The binder, an antibody Fv, covered a surface of a PemK family protein made up of a short helical stretch, a long loop and neighbouring strands. The loop ran from an acidic side, through glycines, a methionine and a proline, to an arginine.

Target sequence: MSHQRGDVVWGPDPFKSSENPRPWLILNNDTHPFGDEQYMTVTLTTTPHDETVPIEDSDWVEGGMPRQSYASPWSVASPKHAALIRRQGRLDESFVQTVIDELETYLHSPADTR

Starting Fv: VH: QVQLQESGPGLVKPSETLSLTCTVSGFPVSDKAWHWVRQAPGKGLEWLGVIYKGRTTEYNTPFTSRLTISVDTSKNQFSLKLSSVTAADTAVYYCARAERESLEHWGQGTLVTVSS VL: EIVLTQSPDFQSVTPKEKVTITCRASQSVLDFFHWYQQKPDQSPKLLIKHVDELVSGIPSRFSGSGSGTDFTLTINSLEAEDAATYYCQQSINPPWTFGQGTKLEIK

Structure prediction before any mutation:
Amino acid sequence: MSHQRGDVVWGPDPFKSSENPRPWLILNNDTHPFGDEQYMTVTLTTTPHDETVPIEDSDWVEGGMPRQSYASPWSVASPKHAALIRRQGRLDESFVQTVIDELETYLHSPADTR
Amino acid sequence: QVQLQESGPGLVKPSETLSLTCTVSGFPVSDKAWHWVRQAPGKGLEWLGVIYKGRTTEYNTPFTSRLTISVDTSKNQFSLKLSSVTAADTAVYYCARAERESLEHWGQGTLVTVSS
Amino acid sequence: EIVLTQSPDFQSVTPKEKVTITCRASQSVLDFFHWYQQKPDQSPKLLIKHVDELVSGIPSRFSGSGSGTDFTLTINSLEAEDAATYYCQQSINPPWTFGQGTKLEIK
Repeated sequence: MSHQRGDVVWGPDPFKSSENPRPWLILNNDTHPFGDEQYMTVTLTTTPHDETVPIEDSDWVEGGMPRQSYASPWSVASPKHAALIRRQGRLDESFVQTVIDELETYLHSPADTR
Repeated sequence: QVQLQESGPGLVKPSETLSLTCTVSGFPVSDKAWHWVRQAPGKGLEWLGVIYKGRTTEYNTPFTSRLTISVDTSKNQFSLKLSSVTAADTAVYYCARAERESLEHWGQGTLVTVSS
Repeated sequence: EIVLTQSPDFQSVTPKEKVTITCRASQSVLDFFHWYQQKPDQSPKLLIKHVDELVSGIPSRFSGSGSGTDFTLTINSLEAEDAATYYCQQSINPPWTFGQGTKLEIK
């Protein structure tokens, strides 16, 4: 079963025990060159920073998380489909777009923000 | 202040469909996730299912062929239909709203008896 | 599905004593774990959410602890009004499941 943009999917954290899976937010659209095999993601965290994007309970269109969670826009990964375990839910499109907008600010040259 | 109130027939004949409605006040039913839980007399709590904001549903495994949960936004209600009932379906039925994956708001419950 | 097993099933307790109820999950539920209190002829009431977060309005004598598969509800100084049945519950994976319940009586 392929994952869709906005899905929050549990997967292993390579730096931590497999007993503590980590949630990943799928960001890519359907034009991904390896769609359904790999995904573009950021991780969720319960530890806020000024630039993390807070998830409100109403941002979930399906499922949810028990603790206040944040998308971490700099914590990018490209996991393979086979490494992902199960879907926790789905966040709405406006939230996903907010995360992408914040991620883009870390990719542009500093001269672009003058 | 969210308030939930179950309503429906207290007596249902075997093989018929149990139909309940939860009326929600103080919060729009179009947001958050809405659950049904039941409790047979003298027994524990049994989760039946949920309808999410996006209108997808999840049902407990024994009920996947018999249970339907739906929303009526114009009346600010959500409903349960359980088909082909038997005496084992006799229970108090609760509606509840989840918040951050916990059931924070509950209705007062309604007893439904399945009997000839 | 995830089975939650509470211990004990029943406990008769003297007021002001400490009460401990345990709940064991058949697999890790992380912090998708909650406790409910149900008095006779009443709806369940959320008592502690997310392992250890006390719900607003619940007395501070109640506390929760644990992680992963092993969880504990503690009542540090039992009061007569705490006579009820207590349920643990997991919400990591549908179907959501409850423990079988622990009934507390006052001696």

Structures and outcomes alike were computed predictions, and no binding was measured. Numbering runs sequentially along each chain and follows no antibody convention.

In the starting model, the heavy chain lay along the target between D57 and Q68, while the light chain met target M65 to R67 and the strand residues W10, R86 and Q88. Each variant was built on the best design so far, called the baseline, and compared with it.

Binding was assessed for heavy-chain D31->H + K53->Y, and the variant was predicted to bind far less strongly than the starting baseline. Heavy-chain K53 had hydrogen-bonded to the backbone of target S58 and rested against V61, whereas heavy-chain D31 had only grazed S58. The variant could not be placed reliably on the target. Loss of the lysine seemed the likelier cause, but neither substitution was tested alone.

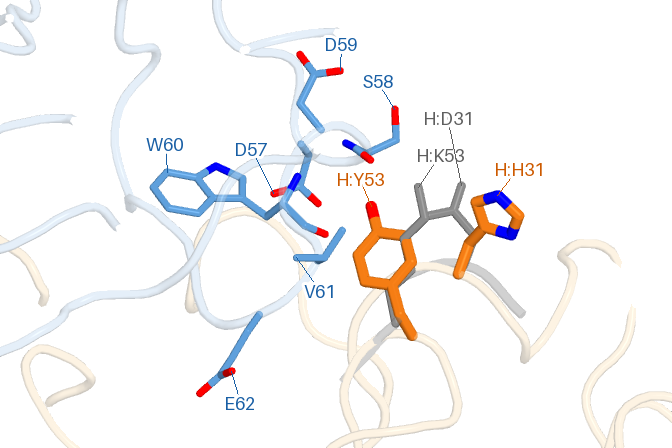
Heavy-chain D31->H + K53->Y is overlaid on the baseline pose near target S58 and V61, with old side chains gray, new ones orange and target residues blue. Only one of the repeated predictions is pictured each time, with dashes for its possible hydrogen bonds; the text goes by what most predictions agree on, which may be fewer bonds.

Light-chain N93->I yielded a binder predicted to grip the target far more firmly, and it became the baseline. The asparagine, in CDR-L3, had both hydrogen-bonded to and lain against target R86; isoleucine kept only the packing. Arginine has a hydrocarbon stem beneath its charged tip, and a nonpolar partner may have suited it while costing less to strip of water.

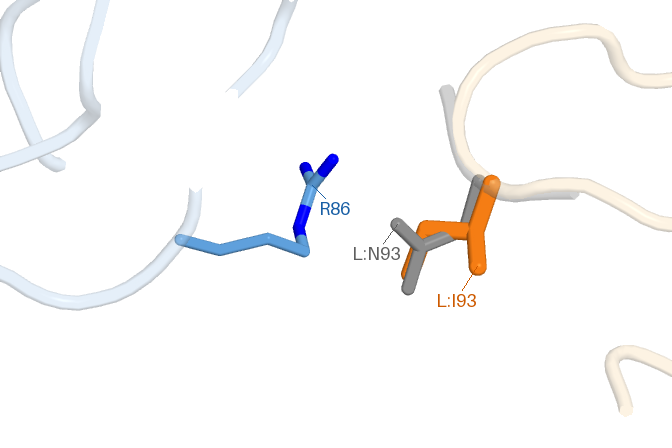
Light-chain N93->I is shown beside target R86.

The binder carrying light-chain H50->Y fell far short of the baseline in predicted binding. This CDR-L2 histidine had sat against target P66 and hydrogen-bonded to its backbone, while its own backbone bonded to target R67. No dependable pose emerged with tyrosine, whose longer side chain probably could not reproduce that close fit.

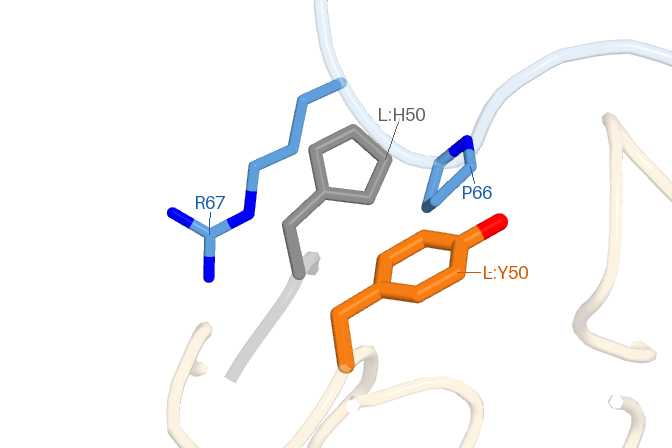
Light-chain H50->Y is shown with target P66 and R67.

When heavy-chain Y52->Q + R100->Q was assessed, modelled binding was much weaker than the baseline's. Y52 in CDR-H2 had covered target E62 and G63. R100 in CDR-H3 had touched target P66 and Q68, hydrogen-bonding to Q68 and, through its own backbone, to D57. Glutamine offered neither the ring nor the long charged arm, but the binding mode was uncertain and the two losses could not be separated.

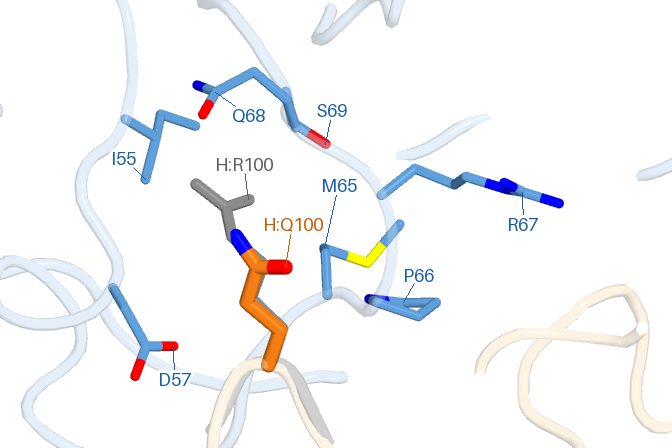
Heavy-chain R100->Q is overlaid on the baseline pose near target D57, P66 and Q68.

Heavy-chain T56->Y + light-chain I93->L gave a binder expected to hold the target much less firmly. The threonine, in CDR-H2, had hydrogen-bonded to target E62, and the isoleucine had leaned on target R86. With no trustworthy structure for the variant, either the added bulk at the first site or the shifted branching at the second could have been responsible.

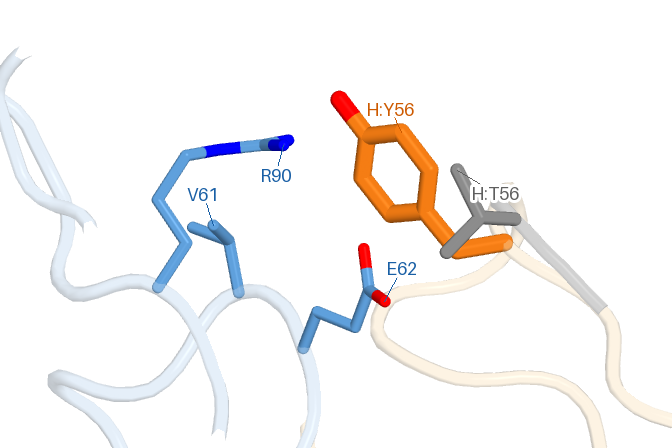
Heavy-chain T56->Y is overlaid on the baseline pose near target V61, E62 and R90.

With heavy-chain E101->G + light-chain D31->E, the binder was predicted to underperform the baseline by a wide margin. E101 in CDR-H3 had lain over target G64 and M65, and D31 in CDR-L1 had formed a salt bridge with target R67. One substitution removed a side chain and the other moved a charge outward; the modelled complex was too uncertain to show which mattered.

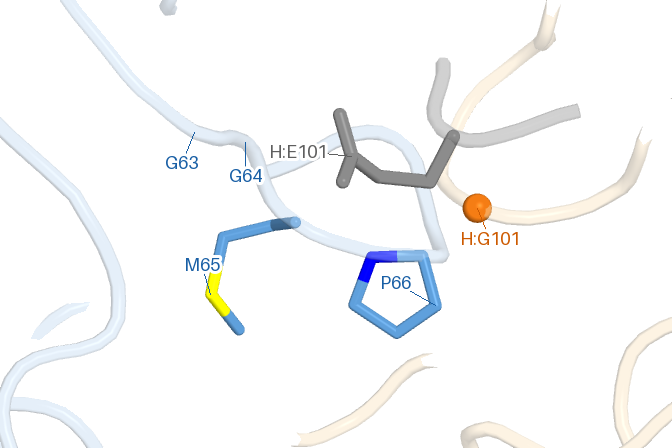
Heavy-chain E101->G is shown against target G63 to P66.

The light-chain F32->R variant was computed to bind far more weakly than the baseline. This CDR-L1 phenylalanine had nestled among target W10, M65, P66 and Q88, spanning loop and strands. Arginine gave no settled pose, plausibly because a largely nonpolar patch could not compensate for burying a charge.

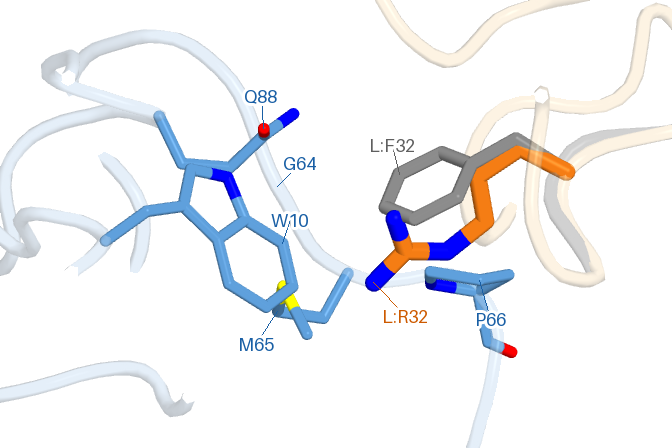
Light-chain F32->R is overlaid on the baseline pose among target W10, M65, P66 and Q88.

Heavy-chain E101->A produced a much looser predicted grip than the baseline's. No reliable complex emerged, and a methyl group was probably too small to replace the glutamate's packing over target G64 and M65. Truncation here might therefore have sufficed to explain the earlier result with glycine.

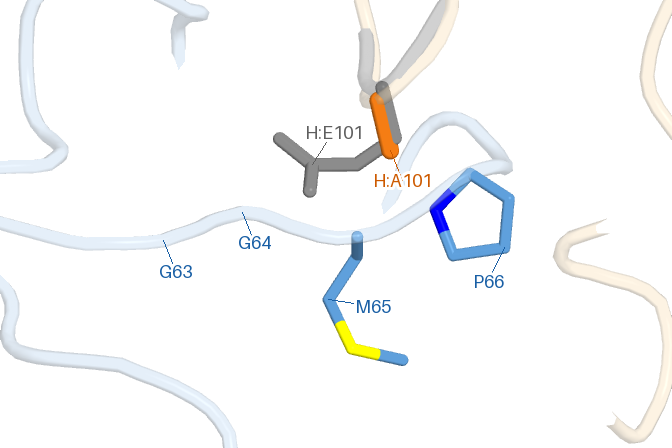
Heavy-chain E101->A is shown beside target G64 and M65.

Carrying heavy-chain E58->L, the binder trailed the baseline in modelled binding. The CDR-H2 glutamate had stood near the like charge of target E62, and leucine removed that apparent repulsion without making a lasting contact. Heavy-chain K32 gained packing against target D57, but heavy-chain T56 exchanged its hydrogen bond to E62 for simple packing, which may have outweighed any relief.

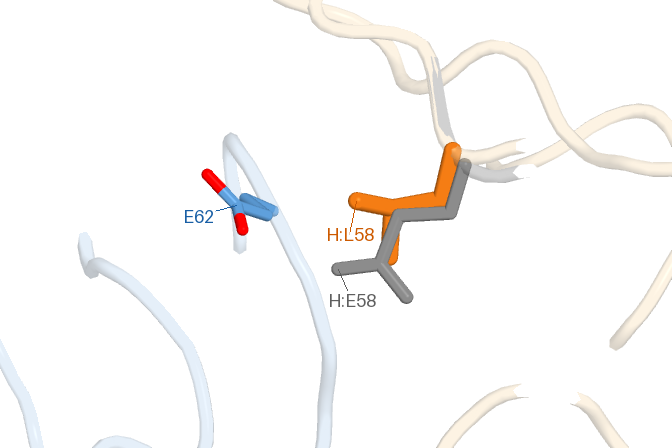
Heavy-chain E58->L is shown near target E62.

For heavy-chain R100->Y, predicted binding was far weaker than the baseline's. Tyrosine still met target P66, but the contact with Q68 and the hydrogen bonds to D57 and Q68 were gone. The position appeared to need arginine's flexible reach and polar tip, for which bulk was no replacement.

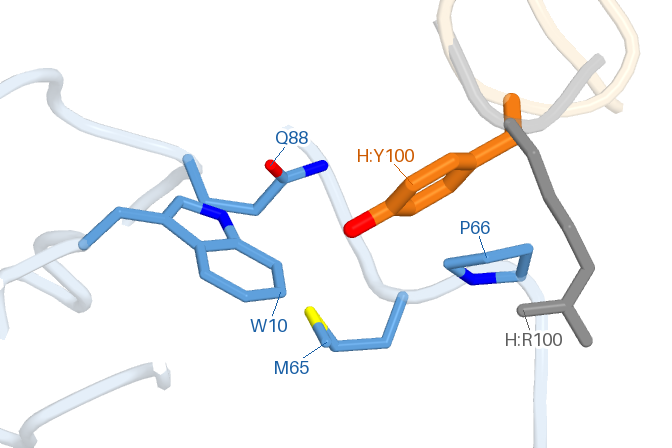
Heavy-chain R100->Y is shown near target W10, M65, P66 and Q88, with the baseline overlaid on the variant's pose.

Light-chain I93->D yielded a binder expected to grip less firmly than the baseline. Aspartate lay against target R86, as isoleucine had, but formed no salt bridge despite its complementary charge. Isoleucine had now outranked both asparagine and aspartate, suggesting that this contact rewarded nonpolar surface.

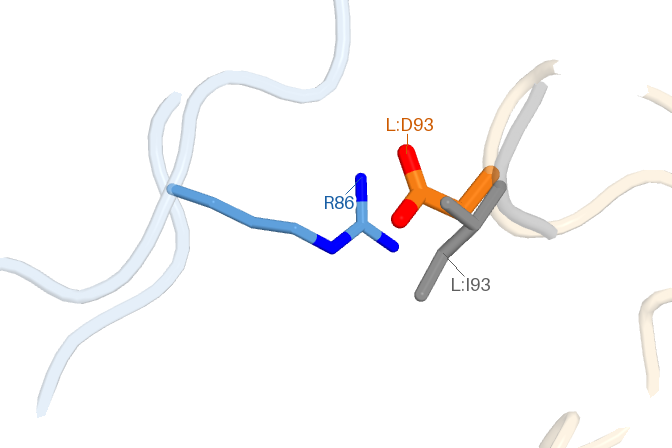
Light-chain I93->D is shown beside target R86.

The binder bearing heavy-chain E101->V outperformed the baseline in predicted binding and replaced it. Valine kept the contacts with target G64 and M65 and added P66. Nearby, heavy-chain R100 shifted its packing from target P66 to R67, and light-chain D31 came against P66. A branched, uncharged side chain seemed to suit this nonpolar stretch, supplying bulk that alanine and glycine lacked.

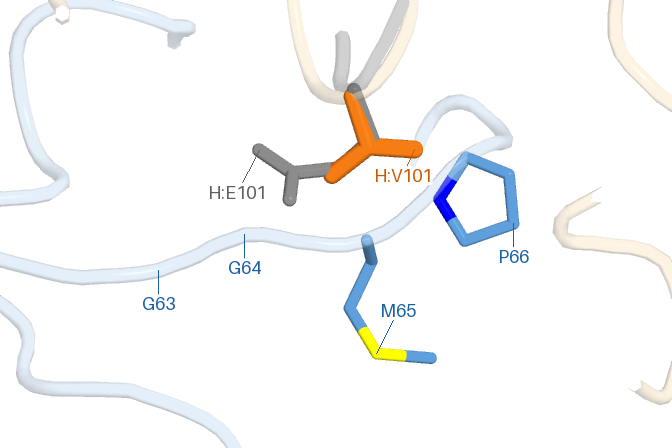
Heavy-chain E101->V is shown against target G63 to P66.

Assessed for binding, the heavy-chain E99->G variant was predicted to be about as strong as the baseline, and it was not carried forward. The CDR-H3 glutamate had been close to the like-charged target D57, whereas glycine made no persistent contact. Heavy-chain R100 traded its backbone hydrogen bond to D57 for a salt bridge and also bonded to the backbone of target P66. Gains and losses apparently balanced.

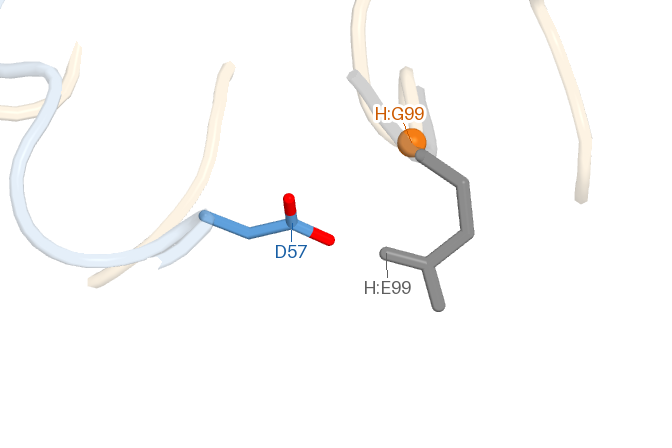
Heavy-chain E99->G is shown near target D57.

Heavy-chain G54->R + light-chain D52->R gave a far weaker computed hold on the target. In CDR-H2, the glycine's backbone-to-backbone hydrogen bond with target V61 gave way to arginine packing against V61 and pairing with target D92. In CDR-L2, the charge reversal abolished a salt bridge to target R67. Backbone hydrogen bonds from heavy-chain R100 to D57 and light-chain H50 to R67 also disappeared. The new ion pair seemed a poor return, though neither substitution could be blamed alone.

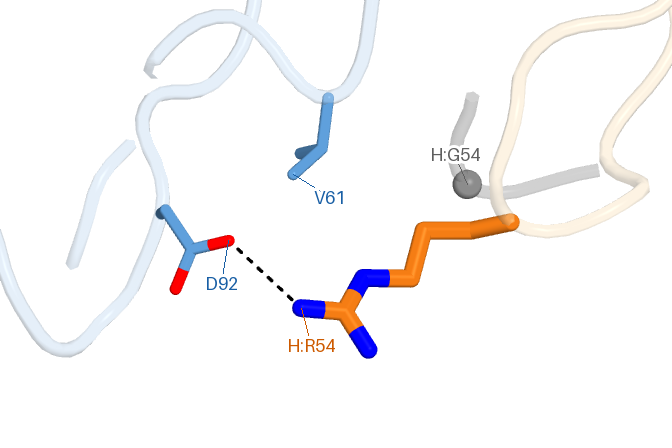
Heavy-chain G54->R is shown with target V61 and D92.

With heavy-chain T56->Y alone, the binder fell well below the baseline in predicted binding, a large loss. Tyrosine lay across target V61 and E62 without the threonine's hydrogen bond to E62. Heavy-chain G54 lost its backbone bond to V61, and heavy-chain R100 swapped its backbone bond to target D57 for a salt bridge. The ring may have wedged CDR-H2 away from the loop, which could also explain its earlier pairing with light-chain I93->L.

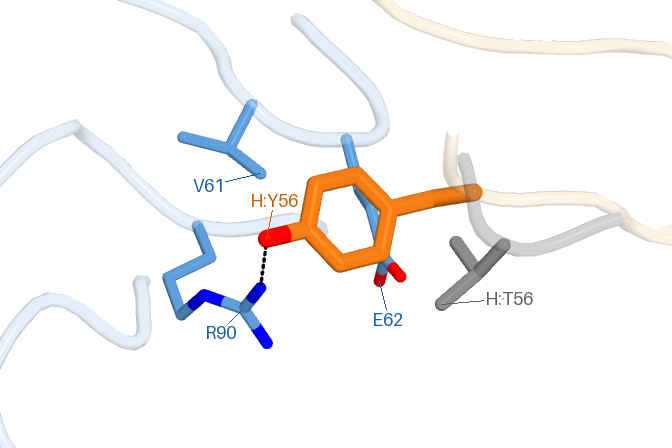
Heavy-chain T56->Y is shown with target V61, E62 and R90.

The light-chain D31->F variant was modelled as binding less strongly than the baseline. Phenylalanine touched target P66 and R67 but could not keep the aspartate's salt bridge. Light-chain H50 lost its backbone bond to R67, and heavy-chain R100 rearranged, giving up its packing there. Unlike target R86, R67 appeared to prefer a countercharge to a nonpolar neighbour.

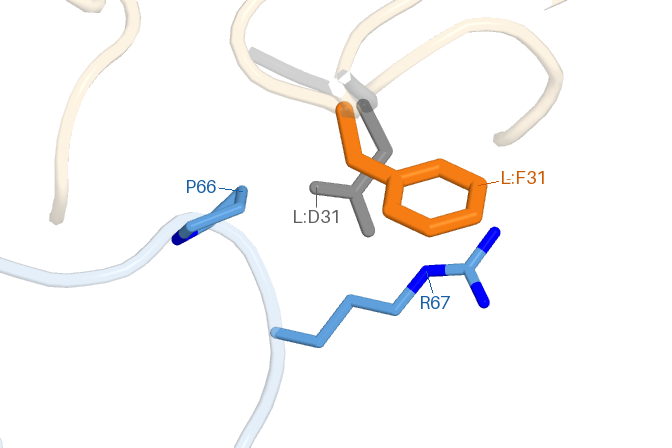
Light-chain D31->F is shown with target P66 and R67.

Heavy-chain G54->S + light-chain S91->T yielded a binder predicted to grip more firmly, and both substitutions entered the baseline. The new serine preserved the backbone pairing with target V61, added hydrogen bonds to the V61 backbone and to E62, and fitted against both. Light-chain position 91 only brushed target Q88 before and after. Light-chain H50 gained a hydrogen bond and packing with target R67 but lost its bond to the P66 backbone, and light-chain D31 left P66. The contacts pointed to the serine, although no variant isolated it.

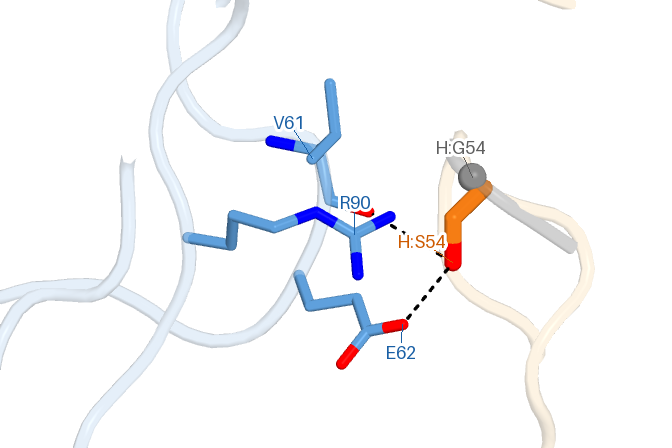
Heavy-chain G54->S is shown with target V61, E62 and R90.

The binder carrying heavy-chain S54->R + R100->A greatly underperformed the baseline in computed binding. It gave up both the serine hydroxyl beside target V61 and E62 and the arginine that had stretched along target M65, R67 and Q68. No credible pose was obtained, and earlier variants made either substitution a plausible cause.

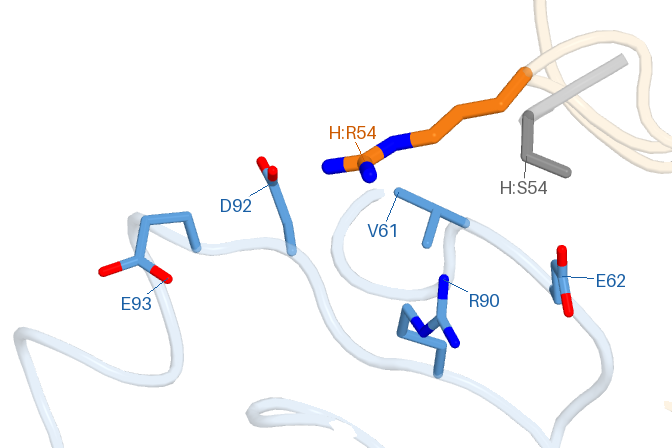
Heavy-chain S54->R is shown near target V61, E62 and D92.

The best design combined heavy-chain G54->S + E101->V with light-chain S91->T + N93->I, and its predicted binding was far stronger than that of the starting Fv.

Final Fv: VH: QVQLQESGPGLVKPSETLSLTCTVSGFPVSDKAWHWVRQAPGKGLEWLGVIYKSRTTEYNTPFTSRLTISVDTSKNQFSLKLSSVTAADTAVYYCARAERVSLEHWGQGTLVTVSS VL: EIVLTQSPDFQSVTPKEKVTITCRASQSVLDFFHWYQQKPDQSPKLLIKHVDELVSGIPSRFSGSGSGTDFTLTINSLEAEDAATYYCQQTIIPPWTFGQGTKLEIK

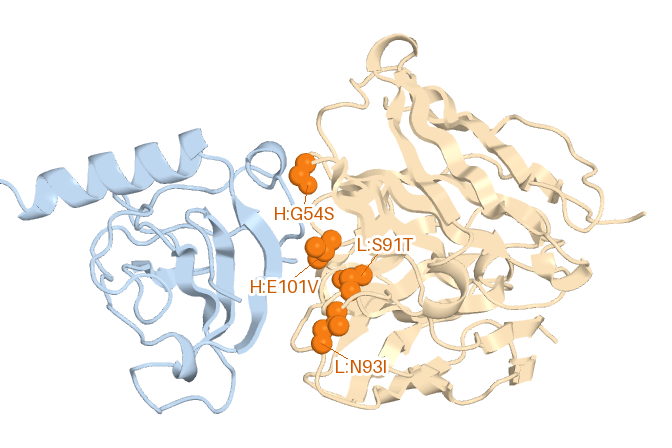
The whole final complex is shown with the target pale blue, the binder pale orange and the side chains that differ from the start as orange spheres.

The predictions favored a binder that followed the chemistry of the target loop. At target V61 and E62, they favored small hydroxyl side chains, heavy-chain T56 and probably S54, with heavy-chain Y52 and K53 alongside, though these last three were tested only in pairs. Over the nonpolar middle, G64 to P66, they favored a branched valine at heavy-chain 101 and an aromatic ring at light-chain 32, which also reached target W10. Around R67 and Q68, they favored heavy-chain R100, light-chain H50 and an acid at light-chain 31 and probably 52. Against target R86, isoleucine at light-chain 93 was preferred to polar partners.

The predictions disfavored bulky residues beside target V61 and E62, truncation of heavy-chain 101, replacement of heavy-chain R100, a positive charge in the W10 patch and loss of the salt bridges to R67. Removing apparent repulsions at heavy-chain 58 and 99 brought no predicted gain, so charge alone was a poor guide to this surface.